Researcher: The target is the small ribosomal subunit protein eS24 from a Thermoprotei archaeon: MSSPKWTFEITKERENKLIGRKELLVLIKHVGMGTPARYEVRERIAKAFNIPIDLVYVRSLRTEYGKGESIAEVHIYNDPKRALAFEPEHIRIRNLPPEERKKVLEAKRRG

The starting nanobody is: DVQLVESGGGLVQPGGSLRLSCAASESIAGILIMAWYRQGPGEQRELVAVILSGGTTNYADSVKGRFTISRDNAKNMVYLLMSNLRPEDTAVYYCNRPQRKPWGQGTQVTVSS

Predicted complex (target, then binder):
């Protein structure tokens, strides 16, 4: 049975009732490895809450050098339409897997 | 500090149904995610169902098609309707907000022939 490469802990949580959004601060412990990608954090959070991934967005991810720790700001929406309305497009694109993100960015450049 | 109290458990035969209730001490309308968990004898607590304030639901594979989670914001209630119950559904059932402590007392569901 494999262990996860990194662990996380939710250190702060707020309900934003006006938007219909839960806002999290997440401490990520990745000693001995690089910072996890945003989409990896997105997937782990969605699984932990057992919710569809299109409701979850990693807003920011910053690393504390020398500690093997990172801090993520995570938004969870109650509905996909609210996510599209309130989460900026550039954040939504950053949360895609690398290959999917590349396709979206190429399509935007042509169109 | 929302207090959550589970009720509605009992003894039921295989194939039977039960509705569990979760009463909140204050409004749940602004709470994005409510959940039901269960813990069987000698087992770790597992997530059974979630419901978001927008109405989206999700279920553990073991209960899909048999269990329905719902919420009534006006009554500050969350429900778990369990149908076609099996012996392996025997557990103490808990209502909580995901990733939050402490846990309540739970309500015992026993499915036995």
């Amino acid at each position: 049975m494999s262990s996860p490469k990194w662990t996380f802990e939710i250190t702060k949580e707020r309900e934003n009732k006006l938007i219909g959004r839960k806002e999290l601060l997440v401490l990520i412990k990745h000693v001995g490895m690089g910072t996890p990608a945003r989409y990896e954090v997105r997937e782990r959070i969605a699984k932990a809450f057992n919710i569809p991934i299109d409701l979850v967005y990693v807003r920011s991810l910053r690393t504390e050098y020398g500690k093997g720790e990172s801090i993520a700001e995570v938004h969870i929406y109650n509905d996909p339409k609210r996510a599209l309305a309130f989460e900026p497009e550039h954040i939504r694109i950053r949360n895609l897997p690398p290959e999917e993100r590349k396709k979206v960015l190429e399509a935007k450049r042509r169109g | 500090d929302v207090q959550l109290v589970e009720s509605g458990g009992g003894l039921v035969q295989p194939g039977g149904s039960l509705r569990l209730s979760c009463a909140a001490s204050e409004s749940i309308a602004g709470i994005l995610i409510m959940a039901w968990y269960r813990q069987g004898p000698g087992e770790q607590r597992e997530l059974v169902a979630v419901i978001l304030s927008g109405g989206t639901t999700n279920y553990a594979d073991s209960v899909k098609g048999r269990f329905t989670i719902s919420r009534d914001n006006a009554k500050n209630m969350v429900y778990l309707l369990m149908s076609n119950l099996r012996p392996e559904d025997t557990a103490v059932y808990y209502c909580n907000r995901p990733q939050r402590k402490p846990w309540g007392q739970g309500t015992q569901v026993t499915v036995s022939s």

How does it sit?

Modeller: Every structure and binding outcome here is computed rather than measured. Numbering runs sequentially along each chain, without an antibody scheme.

In CDR1, Leu32 lies against the target's Gly20 to Lys22 and Ile76 to Asn78, and its backbone hydrogen-bonds to Glu15. Its neighbour Ile33 meets the target's Lys22, Phe49 and Ile51. In CDR2, Ser53 and Asn58 hydrogen-bond to the target's Asn78 and Asn50, respectively. In CDR3, Pro98 and Gln99 rest on the target's Phe49, while Arg97 and Arg100 form salt bridges with its Glu15 and Glu13.

Researcher: Summarise the binding consequence of the Gly54Asn variant.

Modeller: Sharply reduced predicted binding. Gly54, in CDR2, only grazes the target's Asn78, and with asparagine there the nanobody has no reliable placement. That faint contact doesn't explain so large a loss. The starting design remains the running best.

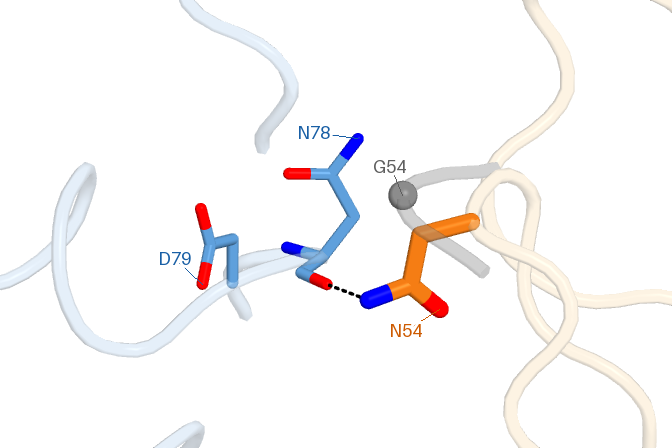
Gly54Asn beside target Asn78 and Asp79, with the old side chain gray, the new one orange and target residues blue. The close-ups each come from a single predicted structure, whose polar contacts are dashed; only those that persist from model to model count as bonds in the text.

Researcher: Should I expect Leu32Asp to leave binding intact, or change it?

Modeller: Change it, much for the worse, in the prediction. Leucine fills a patch spanning the target's Gly20, Arg21, Lys22 and Ile76, and no dependable complex emerges with aspartate. Burying a short, charged side chain there is probably costly, even near basic residues. Leu32 stays.

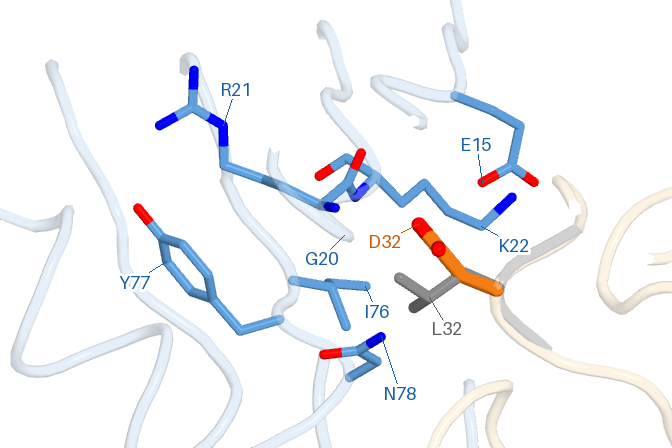
Leu32Asp with target Glu15, Gly20 to Lys22 and Ile76 to Asn78.

Researcher: How does Arg97Ser look for binding?

Modeller: Poor; predicted binding deteriorates. Serine makes no lasting contact, so the salt bridge to the target's Glu15 goes. Also lost are Arg100's bridge to target Glu13, Gln99's hydrogen bond to target Ala48 and Ile33's contact with target Lys22. Arginine may help organise the surrounding interface, outweighing its proximity to that positive lysine. It stays.

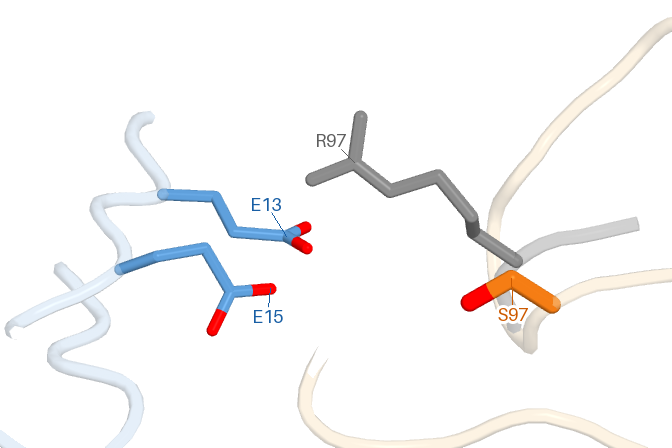
Arg97Ser with target Glu13 and Glu15.

Researcher: What is the consequence of Thr56Met?

Modeller: Enhanced predicted binding. In CDR2, threonine only brushes the target's Pro52 and Asn78, whereas methionine reaches its Leu55 and Pro80. A longer, flexible, nonpolar side chain seems to suit this hydrophobic spot. This becomes the running best.

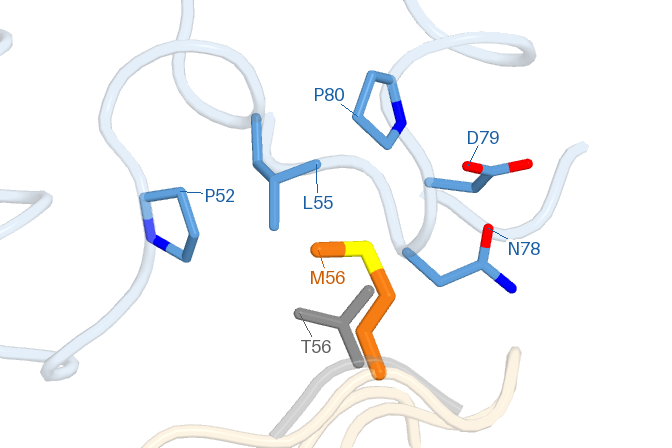
Thr56Met with target Pro52, Leu55 and Asn78 to Pro80.

Researcher: Does Ile31Ser/Ile33Leu/Met56Ile change binding?

Modeller: Yes, it is predicted to be far weaker, with no convincing docked arrangement. Ile31 hardly meets the target's Glu15, but Ile33 sits against its Lys22, Phe49 and Ile51, and Met56 against its Leu55 and Pro80. Reshaping either nonpolar contact could matter, though this variant cannot separate the mutations. None is kept.

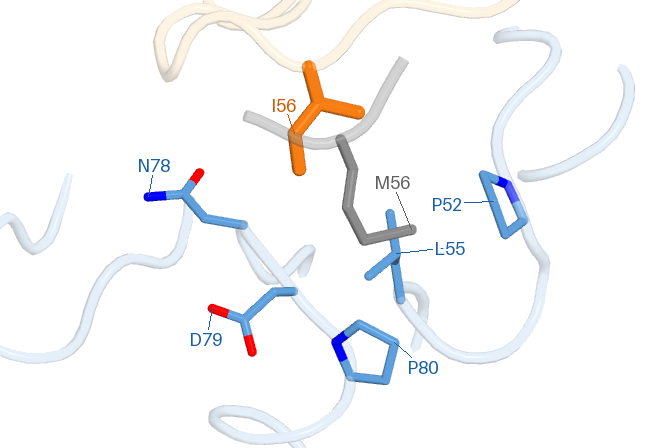
The Met56Ile mutation with target Pro52, Leu55 and Asn78 to Pro80.

Researcher: How does Leu52Phe look?

Modeller: Very poor; modelled binding falls steeply. Leu52, in CDR2, lies against the target's Asn78, and phenylalanine leaves the complex unresolved. The rigid ring may be too bulky for that space. Leucine stays.

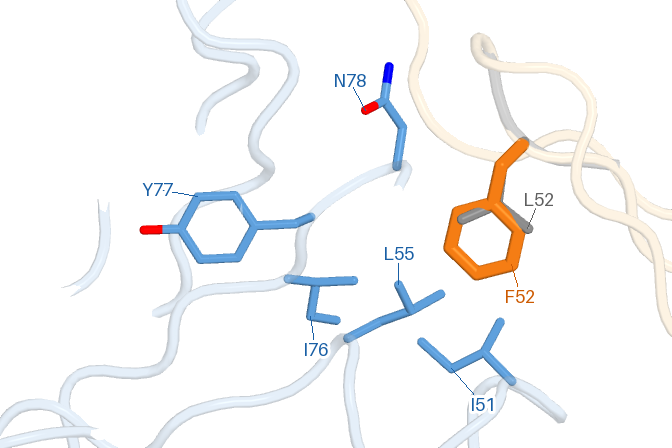
Leu52Phe with target Ile51, Leu55 and Ile76 to Asn78.

Researcher: Summarise the effect of Gly54Asp.

Modeller: Greatly reduced predicted binding. Glycine's light touch on the target's Asn78 gives way to no trustworthy placement at all. A negative charge near the target's Asp79 might be unwelcome, but that is conjecture. The running best stands.

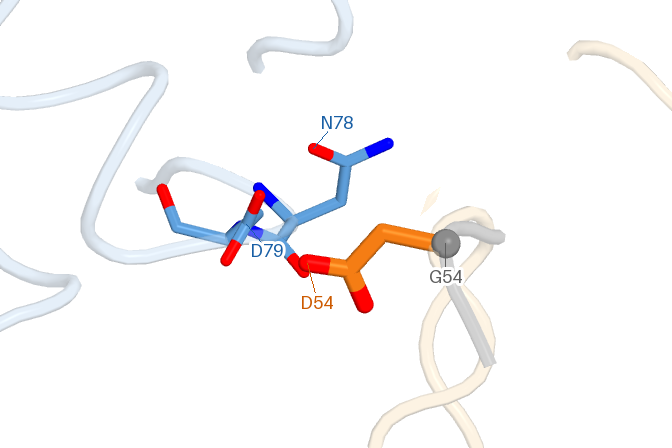
Gly54Asp with target Asn78 and Asp79.

Researcher: Should I expect Met56Ile alone to leave binding intact?

Modeller: Yes, essentially intact in the prediction. Isoleucine keeps the target's Leu55 and loses its Pro80, while the binder's Leu52 also gains contact with Leu55. Either nonpolar residue apparently serves, which points to the CDR1 mutations in the earlier triple variant. Met56 is retained.

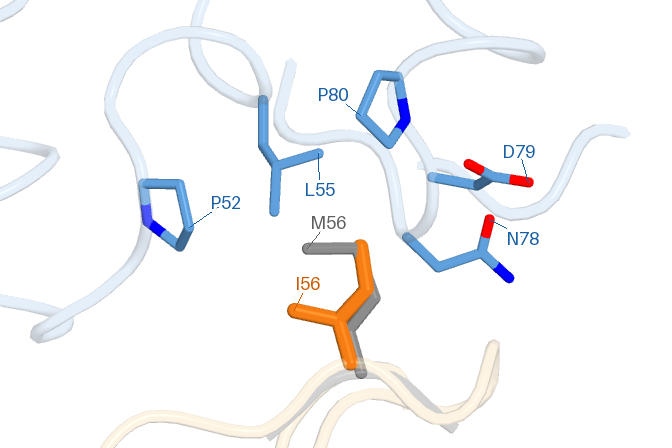
Met56Ile with target Pro52, Leu55 and Asn78 to Pro80.

Researcher: How does Leu32Ile look for binding?

Modeller: Promising: predicted binding improves. Isoleucine keeps the backbone hydrogen bond to the target's Glu15 and now nestles against that residue too. It holds the target's Gly20 to Lys22 and Asn78 but releases Ile76 and Tyr77, and the binder's Ile33 loses target Ile51. The gain may come from fit, with branching nearer the backbone suiting this patch. This is the new running best.

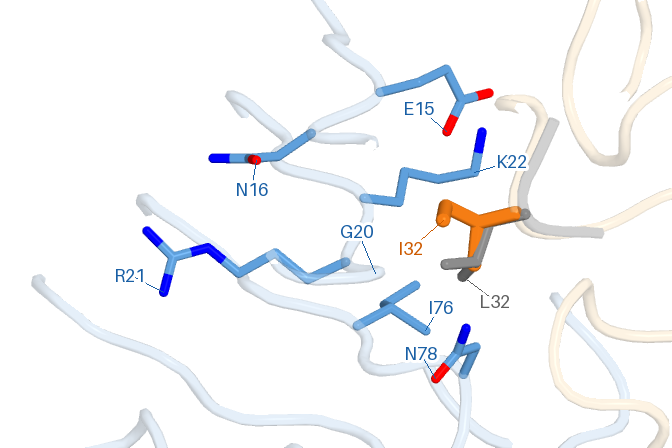
Leu32Ile with target Glu15, Asn16, Gly20 to Lys22, Ile76 and Asn78.

Researcher: What does Ile31Val do to binding?

Modeller: Predicted binding is about unaltered. Both side chains merely skim the target's Glu15, so removing a carbon probably costs little. Ile31 stays.

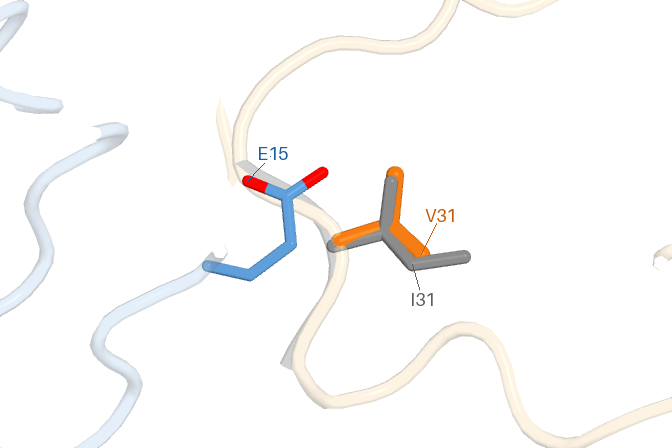
Ile31Val with target Glu15.

Researcher: Would Ile33Val/Met56Ile/Arg100Gln preserve binding, or change it?

Modeller: Change it, greatly for the worse, by prediction. No credible complex emerges. Valine shortens a side chain touching the target's Lys22, Phe49 and Ile76, and glutamine cannot form Arg100's salt bridge to the target's Glu13. Met56Ile was tolerated earlier, so suspicion falls on those two without singling out either. All are dropped.

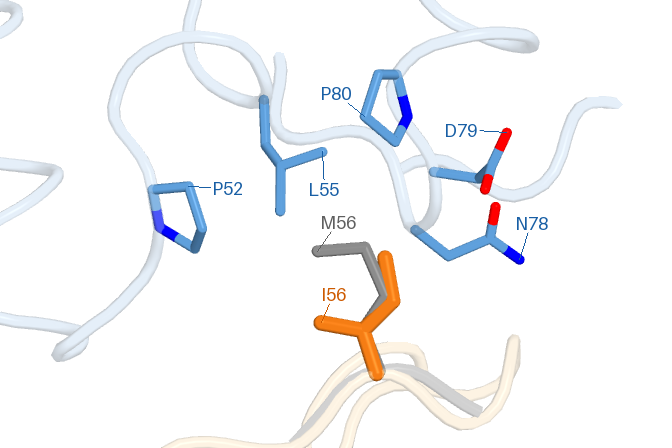
The Met56Ile mutation with target Pro52, Leu55 and Asn78 to Pro80.

Researcher: How does Val50Tyr look?

Modeller: Very poor; predicted binding drops heavily. Val50, in CDR2, sits against the target's Asn50, and with tyrosine the nanobody finds no settled position. A large ring plausibly crowds that target loop. Valine stays.

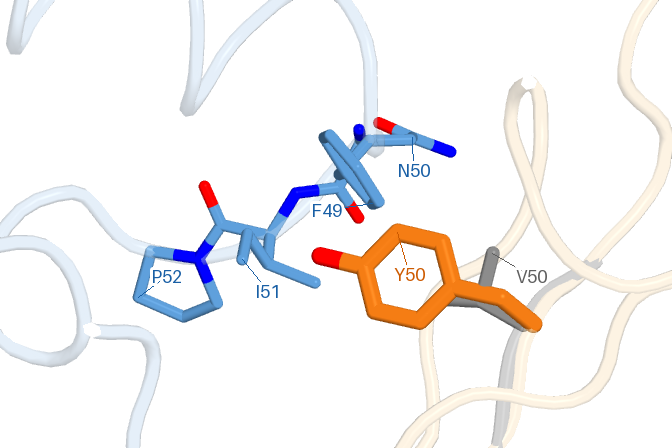
Val50Tyr with target Phe49 to Pro52.

Researcher: Summarise the consequence of Ile31Val/Ile33Asn/Arg97Tyr.

Modeller: Severely reduced predicted binding, with no reliable binding mode. Ile31Val alone was neutral. Asparagine, though, puts a polar group where Ile33 meets the target's Phe49 and Ile76, and tyrosine removes the charge that pairs with the target's Glu15. Either or both could be responsible. The running best stands.

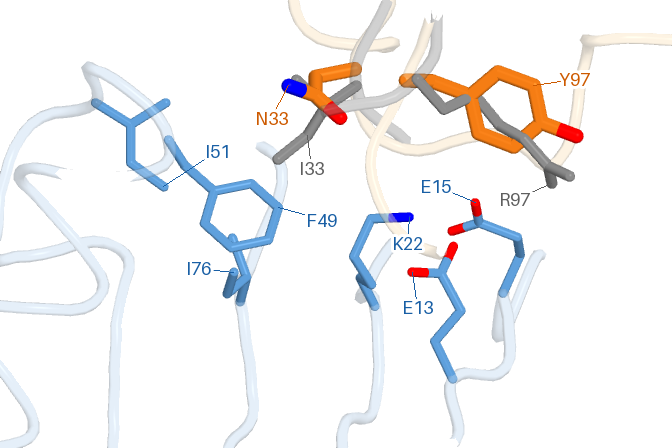
Ile33Asn and Arg97Tyr with target Glu13, Glu15, Lys22, Phe49, Ile51 and Ile76.

Researcher: Should I expect Gly54Asn to change binding in the present design?

Modeller: Yes, for the better, in the prediction. Where glycine only grazed the target's Asn78, asparagine rests against it and hydrogen-bonds to its backbone. The binder's Ile33 also regains target Ile51, and its Asn58 settles against target Asn50. This mutation did badly before Thr56Met and Leu32Ile were present, so its value appears to depend on one or both. It joins the running best.

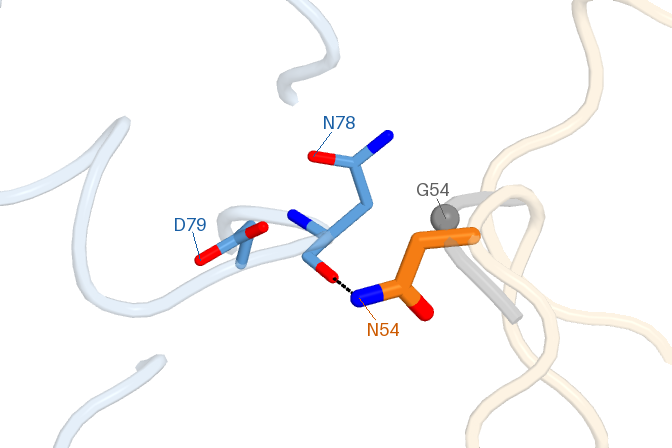
Gly54Asn with target Asn78 and Asp79.

Researcher: How does Ile31Val look now?

Modeller: Unremarkable, with predicted binding about unchanged. Either residue makes only a glancing contact with the target's Glu15. Arg97 loses its salt bridge to that glutamate, suggesting that this particular pairing is dispensable here. Ile31 is retained.

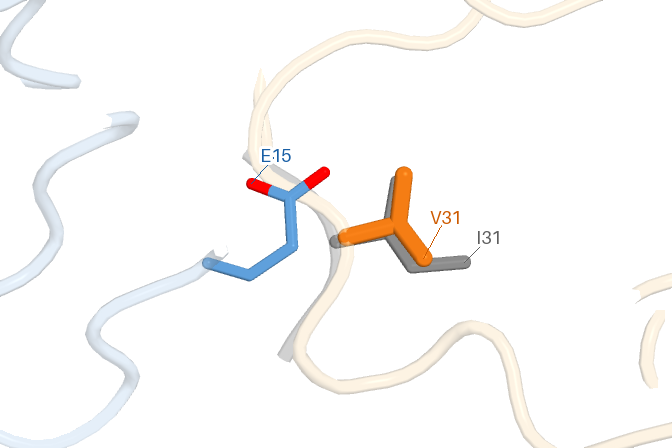
Ile31Val beside target Glu15.

Researcher: What is the consequence of Gly30Tyr/Pro98Gly/Arg100Gly?

Modeller: Enhanced predicted binding. In CDR1, tyrosine lies against the target's Lys17, which glycine scarcely reached, and an aromatic ring suits lysine's long hydrocarbon stem. The new CDR3 glycines make only faint contacts, giving up Pro98's hold on target Phe49 and Arg100's bridge to target Glu13.

The rest shifts too. The binder's Ile31, Ile33 and Val50 gain the target's Glu15, Ile76 and Ile51, respectively, while Ile32, Ile33 and Arg97 lose its Gly20, Ile51 and Glu15. A more flexible CDR3 may allow this resettling, but no mutation can be credited alone. All three enter the running best.

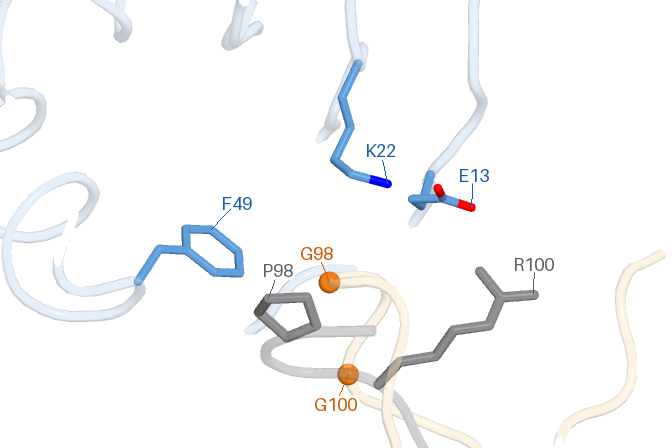
Pro98Gly and Arg100Gly with target Glu13, Lys22 and Phe49.

Researcher: Should I expect Ser53Lys to leave binding intact?

Modeller: Yes, roughly intact as modelled. Lysine trades serine's hydrogen bond with the target's Asn78 for close contact with the same residue. The binder's Asn54 adds a backbone hydrogen bond to Asn78, and its Ile32 picks up target Tyr77, perhaps compensating. Ser53 stays.

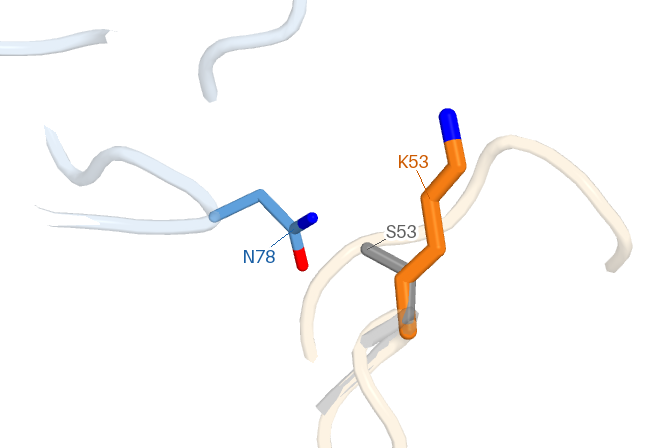
Ser53Lys with target Asn78.

Researcher: How does Ile31Arg look for binding?

Modeller: Unremarkable; predicted binding is much the same. Arginine keeps isoleucine's contact with the target's Glu15 and adds a salt bridge to its Glu13. That bridge may only repay the cost of taking water away from both charges. The mutation is not carried forward.

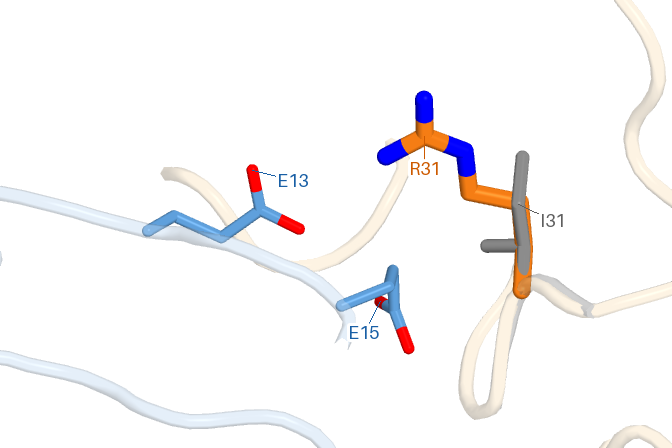
Ile31Arg with target Glu13 and Glu15.

Researcher: Which design is best overall?

Modeller: The one carrying Gly30Tyr/Leu32Ile/Gly54Asn/Thr56Met/Pro98Gly/Arg100Gly: DVQLVESGGGLVQPGGSLRLSCAASESIAYIIIMAWYRQGPGEQRELVAVILSNGMTNYADSVKGRFTISRDNAKNMVYLLMSNLRPEDTAVYYCNRGQGKPWGQGTQVTVSS

It is predicted to bind far better than the start, with a confidently modelled interface. Its Arg97 now pairs with the target's Glu13, its Lys101 with the target's Glu9, and its Met56 rests on the target's Pro52.

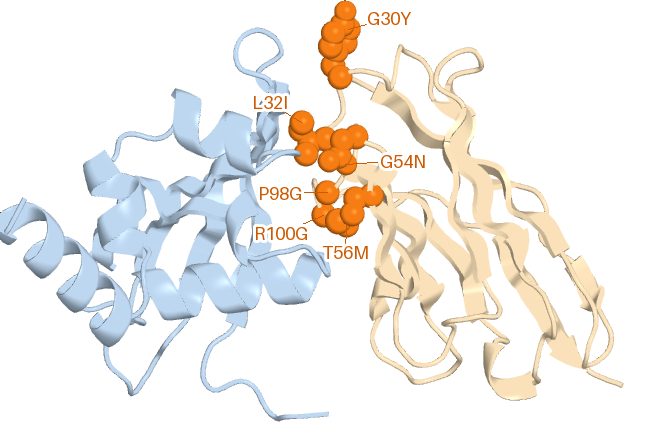
The whole final complex, with the target pale blue, the binder pale orange and side chains that differ from the start as orange spheres.

Researcher: What does this target want from a binder?

Modeller: The predictions favor a nonpolar centre in CDR1, with Ile32 against the target's Arg21, Lys22 and Asn78, and Ile33 against its Lys22, Phe49 and Ile76. Every variant altering Ile33 fared badly, although each carried other mutations.

In CDR2 they favor aliphatic Val50 and Leu52 near the target's Ile51, and methionine or isoleucine at 56. Asn54 can bond to the target's Asn78, but helps only with suitable surroundings. Arg97 is worth keeping beside the target's glutamates, and Tyr30 with glycines at 98 and 100 is favored as a set. Binder positions 31 and 53 allow some variation. The predictions argue against aspartate at 32 or 54, aromatic rings at 50 or 52, and shrinking Arg97 to serine.